Researcher: The target is an MPN domain-containing protein from the Terrabacteria group, possibly just one domain of it, and the binder is a nanobody.

Target sequence: MVVADGPLVLPRSLQNEIVAHAKAGLPNEACGILGGRDGTATRFFPAINGQPSPYFYDIDSQDLLRIVLEIEDADEDIVCIYHSHVESPAFPSRTDVELAAWPDAAYLIVSLGSEPPEVKAFAIRDGKISRREITLTD

Starting nanobody: QVQLVETGGGLVQPGGSLRLSCTASGFTVNKYHMTWYRQAPGKQRELVAVIYAIGGTTNYTDSVRGRFTISRDNTKNMVYLQMNSLKPEDTAVYYCNVLNSKSWGQGTQVTVSS

Co-folded model of the target and the binder:
């Protein structure tokens, strides 16, 4: 069994950038990727939502390829896939679970339905949701 | 048990074609972003092609775009890489995987040589 369900180690600066990106995407969901190693996020890749919607996200396929190649060229990993919820809580929707295709990454969800925004992380595998702890660092 | 088995590699002349197959067990290939990677001797493993879970959209690195085609057969739970117009620089071990997975199979050797 791998350490994929361990905590997501997240610098506060990256959380702030994710929240800022989420707010800038309104009224649509925002999405992106964090690069890093061993569950520690170090790089921020805001992505293009290829299907802009207040209820749905889908990372643009060309943007996704660019981000993956940039992470791999730096000898890093994809540690987190994030997206925002415009109104709903920071918990994976049925659609999020049905479309989840990242079994080893943390899913970080920022809910803009409250102030301050709610930020939580999960693992999604084979239709099952489990909570992942976020360890914020300075 | 999650397993990915790559087959179909071999020796081929420049300009030739080859079709790689990836048999998946323990999960359903259409639920995940499926990839082909390759690794030449002394180099890092590099992404070649991806077929996305949603809608089955495909994408490729520039070095293979227009020559390689990734596809899948959901009824057989298999992923394929059709490689046309092969060049010596395509010589590598080819691996099938789920995007972002660190669990690699044995791969299949492709050698393009006169």
């Amino acid at each position: 069994m791998v350490v994929a369900d361990g905590p997501l180690v997240l610098p506060r600066s990256l959380q702030n950038e994710i929240v800022a990106h989420a707010k800038a995407g309104l009224p649509n969901e925002a999405c992106g990727i964090l690069g890093g190693r061993d569950g520690t996020a170090t790089r921020f890749f805001p992505a293009i939502n290829g299907q802009p919607s207040p209820y749905f996200y889908d990372i643009d396929s060309q943007d996704l390829l660019r981000i993956v190649l940039e992470i791999e060229d730096a000898d890093e990993d994809i540690v987190c896939i994030y997206h925002s919820h415009v109104e709903s809580p920071a918990f994976p929707s049925r659609t999020d679970v049905e479309l989840a295709a990242w079994p080893d990454a943390a899913y970080l969800i920022v809910s803009l339905g409250s102030e301050p925004p709610e930020v939580k992380a999960f693992a999604i595998r084979d239709g099952k949701i489990s909570r992942r702890e976020i360890t914020l660092t300075d | 048990q999650v397993q990915l088995v790559e087959t179909g590699g071999g020796l081929v002349q420049p300009g030739g074609s080859l079709r790689l197959s990836c048999t998946a067990s323990g999960f359903t290939v259409n639920k995940y972003h499926m990839t082909w990677y390759r690794q030449a001797p002394g180099k890092q493993r590099e992404l070649v092609a991806v077929i996305y879970a949603i809608g089955g959209t495909t994408n490729y690195t520039d070095s293979v775009r227009g020559r390689f085609t990734i596809s899948r057969d959901n009824t057989k739970n298999m992923v394929y890489l059709q490689m046309n117009s092969l060049k010596p620089e395509d010589t590598a071990v080819y691996y099938c995987n789920v995007l972002n997975s660190k669990s690699w199979g044995q791969g299949t050797q492709v050698t393009v040589s006169s």

Where does the nanobody sit?

Modeller: Against a helical stretch from the target's Ser61 to Glu72, the strand bearing Asp77 and Ile78, and the loop around Trp102. All structures and outcomes here are computed, not measured. Numbering is sequential along each chain, with no antibody scheme.

Researcher: What does Thr57→Phe do in the binder's CDR2?

Modeller: The prediction is essentially unchanged. Threonine only grazes the target's Ser61, and the ring finds no lasting partner, so we keep the starting design.

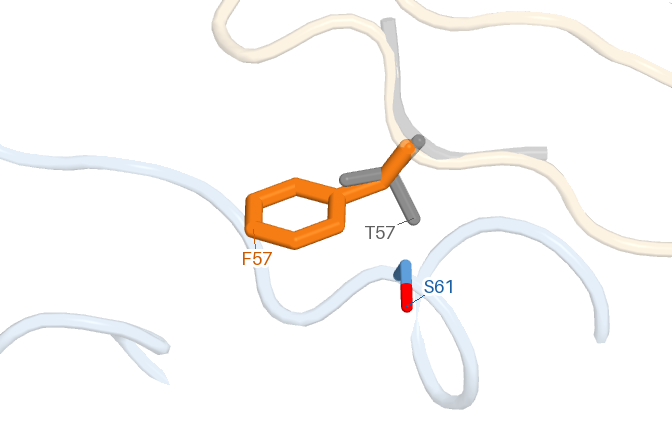
Thr57→Phe beside Ser61, with the old side chain gray, the new one orange and target residues blue. Throughout, dashed lines are the polar contacts of just the one model drawn; the discussion ignores those that don't recur across predictions.

Researcher: And Asn100→Arg, in CDR3?

Modeller: The predicted effect is strongly negative. Asparagine hydrogen-bonds to the backbone of the target's Ile78 and nestles against Ile78 and Trp102. The mutant cannot be placed reliably, perhaps because arginine is too long for that space.

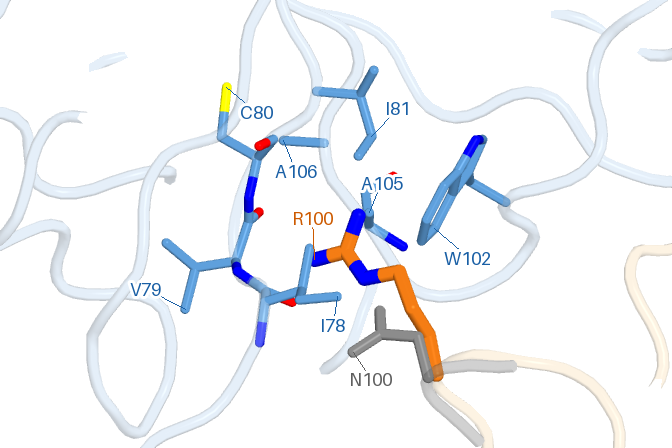
Asn100→Arg laid onto the earlier design's pose, near the target's Ile78, Val79 and Trp102.

Researcher: What about Thr57→Leu with Asn100→His?

Modeller: That mutant ranks far lower, and its position on the target is uncertain. A rigid ring may fit poorly where asparagine meets Ile78, but the two mutations cannot be separated.

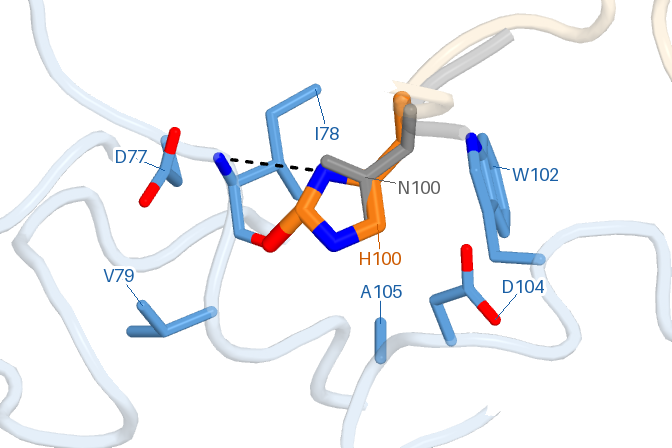
Asn100→His near the target's Asp77, Ile78 and Trp102.

Researcher: Asn100→Leu alone?

Modeller: It is predicted to bind much more weakly, again without a dependable pose. Leucine is bulkier and cannot hydrogen-bond to the target's backbone, and either could matter.

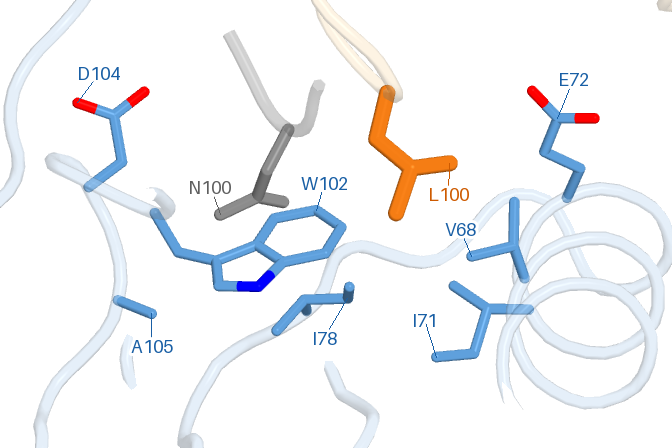
Asn100→Leu near the target's Val68, Ile78 and Trp102.

Researcher: How about Tyr52→Phe in CDR2 with Asn100→Ser?

Modeller: The pair comes out about level and is not kept. Phenylalanine still lies against the target's Ser61 and Leu64, but tyrosine's hydrogen bond to the Ser61 backbone goes, as does one from the binder's Asn59. Serine touches Ile78 but gives up the backbone bond and Trp102. Those hydrogen bonds seem dispensable, unless the mutations offset each other.

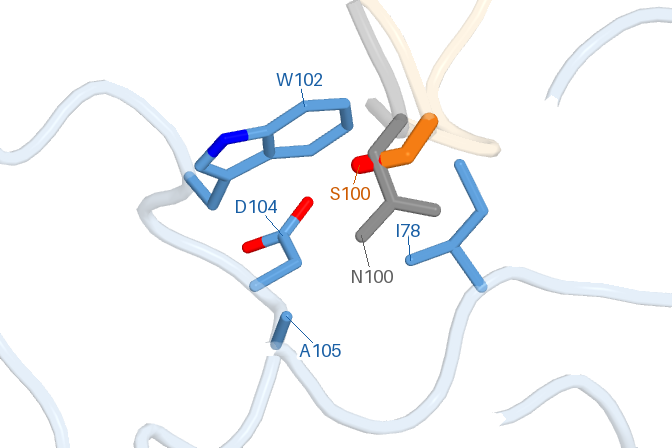
Asn100→Ser near the target's Ile78 and Trp102.

Researcher: And Tyr52→Met?

Modeller: It is predicted to stabilize the complex greatly and becomes the best design so far. Methionine keeps the contacts with Ser61 and Leu64, without the hydrogen bond. Nearby, the binder's Ile54 reaches the target's Asp58, Thr57 settles against Ser61, and Asn59 bonds to Ser61's side chain instead of its backbone, though Tyr32 loses its bond to the target's Asp126. A slim, flexible side chain probably lets CDR2 sit closer than a ring does.

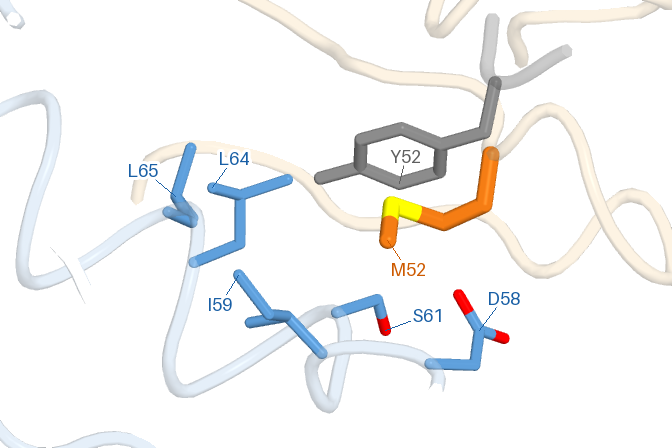
Tyr52→Met near the target's Ser61, Leu64 and Leu65.

Researcher: With Met52 in place, what does Ser101→Pro do in CDR3?

Modeller: It comes out behind in the prediction. Serine only brushes the target's Asp104, whereas proline presses on Pro103 and Asp104, and the binder's Asn100 gains a bond to the Asp104 backbone. But the binder's Lys102 shifts its salt bridge from Asp77 to Glu72, suggesting that proline bends the loop unfavorably.

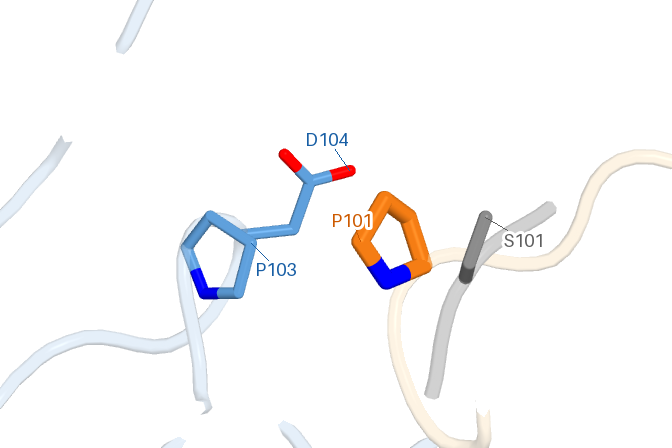
Ser101→Pro beside the target's Pro103 and Asp104.

Researcher: Asn100→Gln?

Modeller: The predicted effect is negative. Glutamine keeps the Ile78 backbone bond and adds one to the target's Glu72, but leaves Trp102. Considering the other replacements too, compactness seems to matter more here than extra hydrogen bonds.

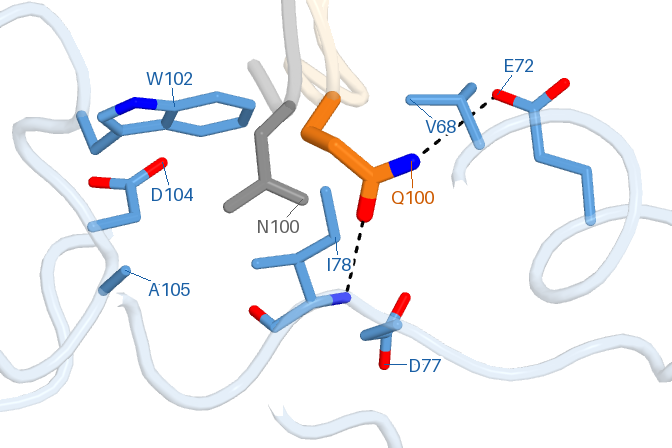
Asn100→Gln near the target's Glu72, Ile78 and Trp102.

Researcher: What about His33→Trp in CDR1?

Modeller: It ranks far lower. Histidine rests against the target's Ala101 and Trp102, where the larger ring may lack room, and no trustworthy arrangement of the complex emerges.

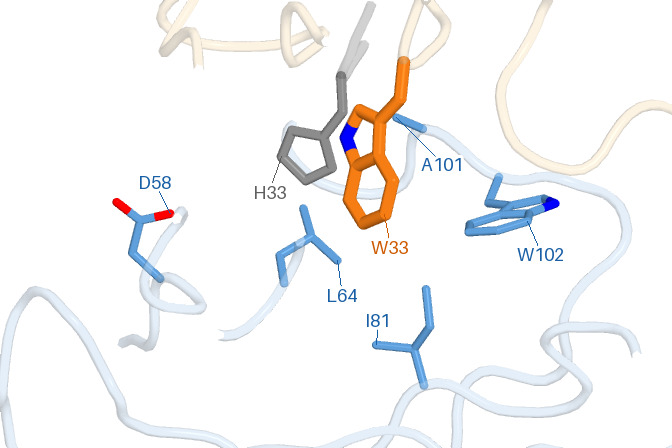
His33→Trp near the target's Leu64, Ala101 and Trp102.

Researcher: And Ser101→Thr?

Modeller: This mutant is predicted to bind more tightly, making it the best design so far. Threonine firms up serine's faint contact with the target's Asp104, although the binder's Asn59 loses its bond to Ser61. The added methyl probably fills a small gap without proline's backbone constraint.

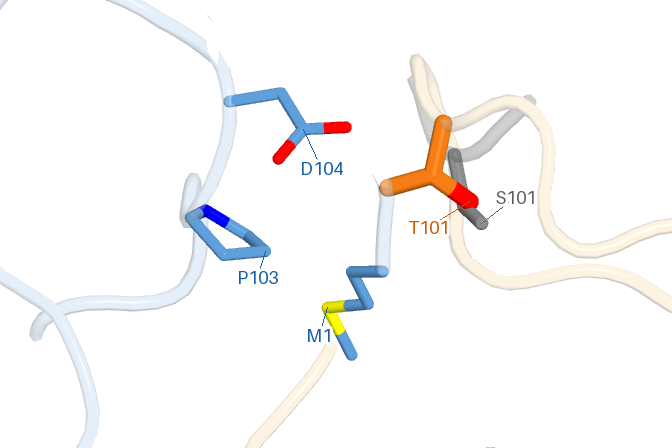
Ser101→Thr near the target's Met1, Pro103 and Asp104.

Researcher: How does His33→Trp fare with Thr101 present?

Modeller: It is predicted to destabilize the complex severely. Tryptophan keeps Ala101 and Trp102 and reaches the target's Leu64, but the binder's Met52 loses that leucine, while Leu47 and Ile54 lose the target's Leu65 and Leu99. The big ring appears to displace its neighbors.

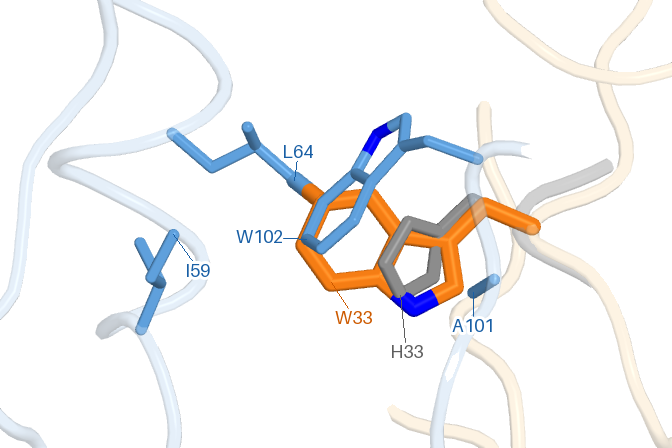
His33→Trp among the target's Ile59, Leu64, Ala101 and Trp102.

Researcher: Asn59→Tyr in CDR2 with Leu99→Met in CDR3?

Modeller: The pair ranks lower. Tyrosine extends asparagine's contact with the target's Leu65 to Leu69, while the binder's framework Leu47 loses both, perhaps crowded out. Methionine touches Val68 and Trp102 just as leucine does. Other contacts shift too, and neither mutation can be singled out.

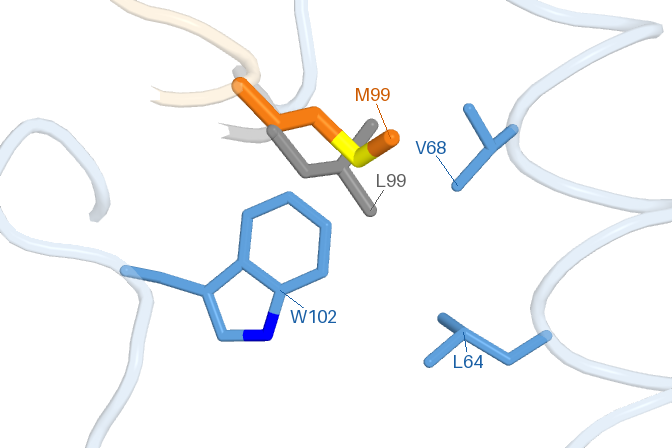
Leu99→Met near the target's Leu64, Val68 and Trp102.

Researcher: What about Lys31→Thr in CDR1 with Ser103→Ala in CDR3?

Modeller: The predicted effect is neutral, so neither is kept. Lysine's hydrogen bond to the target's Glu98 backbone gives way to a light touch on Ala100 and Ala101, and alanine loses serine's marginal contact with Met1. Both positions look peripheral, though gains elsewhere, including Asn59's restored bond to Ser61, may compensate.

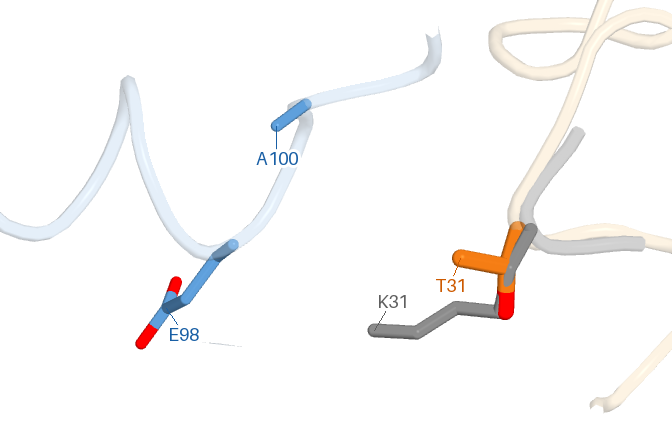
Lys31→Thr near the target's Glu98 and Ala100.

Researcher: And Asn30→Ile in CDR1 with Asn59→Gln?

Modeller: Together they come out ahead in the prediction and give the best design so far. Glutamine keeps the target's Leu65, reaches Gln62 and hydrogen-bonds to Ser61, though the binder's Leu47 leaves Leu65. Position 30 has no persistent target contact before or after. Glutamine's reach is a plausible explanation, but it is not isolated.

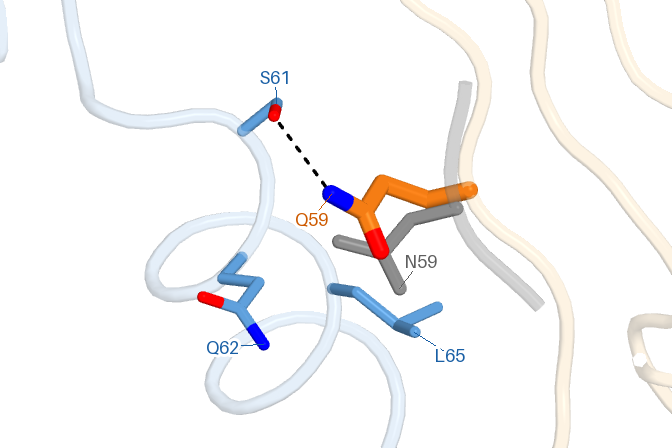
Asn59→Gln beside the target's Ser61, Gln62 and Leu65.

Researcher: What does the binder's Leu99→Val do?

Modeller: It is predicted to bind far more weakly. Leucine spans the target's Val68 and Trp102, while the shorter valine reaches only Trp102. That likely leaves a hydrophobic gap, which new contacts from the binder's His33 and Ile54 do not offset.

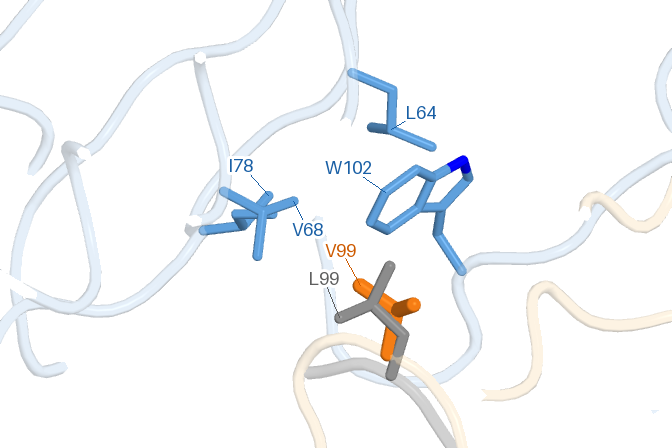
Leu99→Val near the target's Val68, Ile78 and Trp102.

Researcher: Gln59→Leu?

Modeller: It ranks about the same, so glutamine stays. Leucine retains Ser61 and Leu65 but loses Gln62 and the hydrogen bond, and the binder's Met52 slips off Ser61. Covering the helix may count for as much as bonding to it.

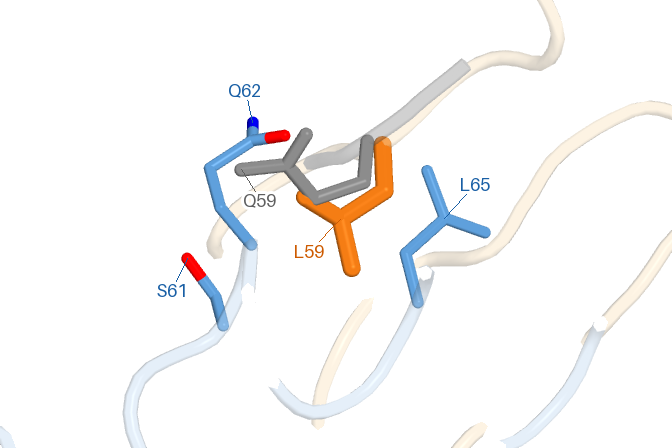
Gln59→Leu beside the target's Ser61, Gln62 and Leu65.

Researcher: And Thr101→Lys?

Modeller: It falls far behind in the prediction. Threonine by now sits against the target's Met1 and Asp104, whereas lysine hardly meets Asp104 and forms no salt bridge. A compact fit seems more useful here than an opposite charge.

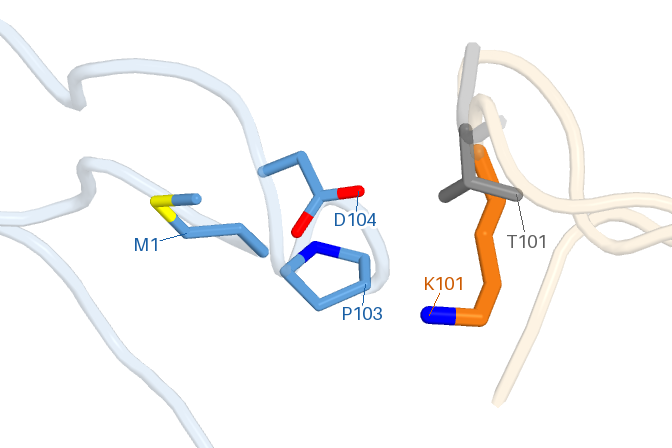
Thr101→Lys near the target's Met1, Pro103 and Asp104.

Researcher: What about Lys102→Tyr in CDR3?

Modeller: The predicted effect is strongly negative. Tyrosine touches and hydrogen-bonds to the target's Asp77, but being neutral it cannot replace lysine's salt bridge, which probably explains the drop.

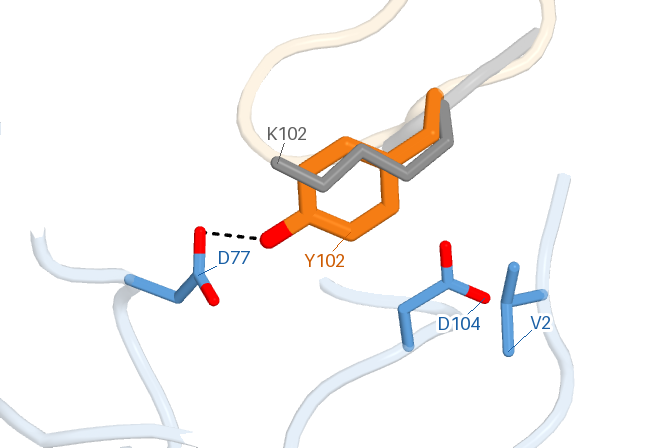
Lys102→Tyr near the target's Asp77 and Asp104.

Researcher: Which design is best overall?

Modeller: The one carrying Asn30→Ile, Tyr52→Met, Asn59→Gln and Ser101→Thr. It ranks far higher than the start, with a confidently predicted interface.

Final nanobody: QVQLVETGGGLVQPGGSLRLSCTASGFTVIKYHMTWYRQAPGKQRELVAVIMAIGGTTQYTDSVRGRFTISRDNTKNMVYLQMNSLKPEDTAVYYCNVLNTKSWGQGTQVTVSS

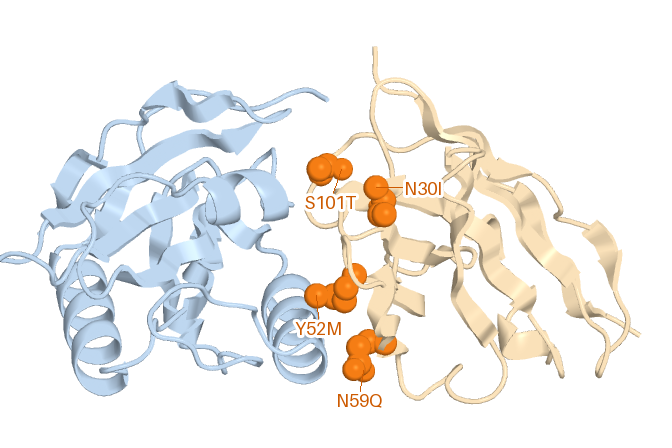
The whole final complex, with the target pale blue, the binder pale orange and side chains that differ from the start as orange spheres.

Researcher: So what does this target want from a binder?

Modeller: The predictions favor a close fit in CDR3: leucine at 99 spanning the target's Val68 and Trp102, a small polar residue such as asparagine at 100 against Ile78, threonine at 101 beside Asp104, and a positive charge at 102 for Asp77. Along the target's helix, they favor flexible methionine at 52 and glutamine or leucine at 59. The binder's His33 suits the space by the target's Ala101 and Trp102, while framework Tyr37, Leu47 and Thr61, left unvaried, meet Glu72 and Leu69.

They disfavor tryptophan at 33, a shorter side chain at 99, anything larger than asparagine at 100, proline or lysine at 101, and losing the charge at 102. Extra contacts are no sure gain when they displace those of neighboring residues.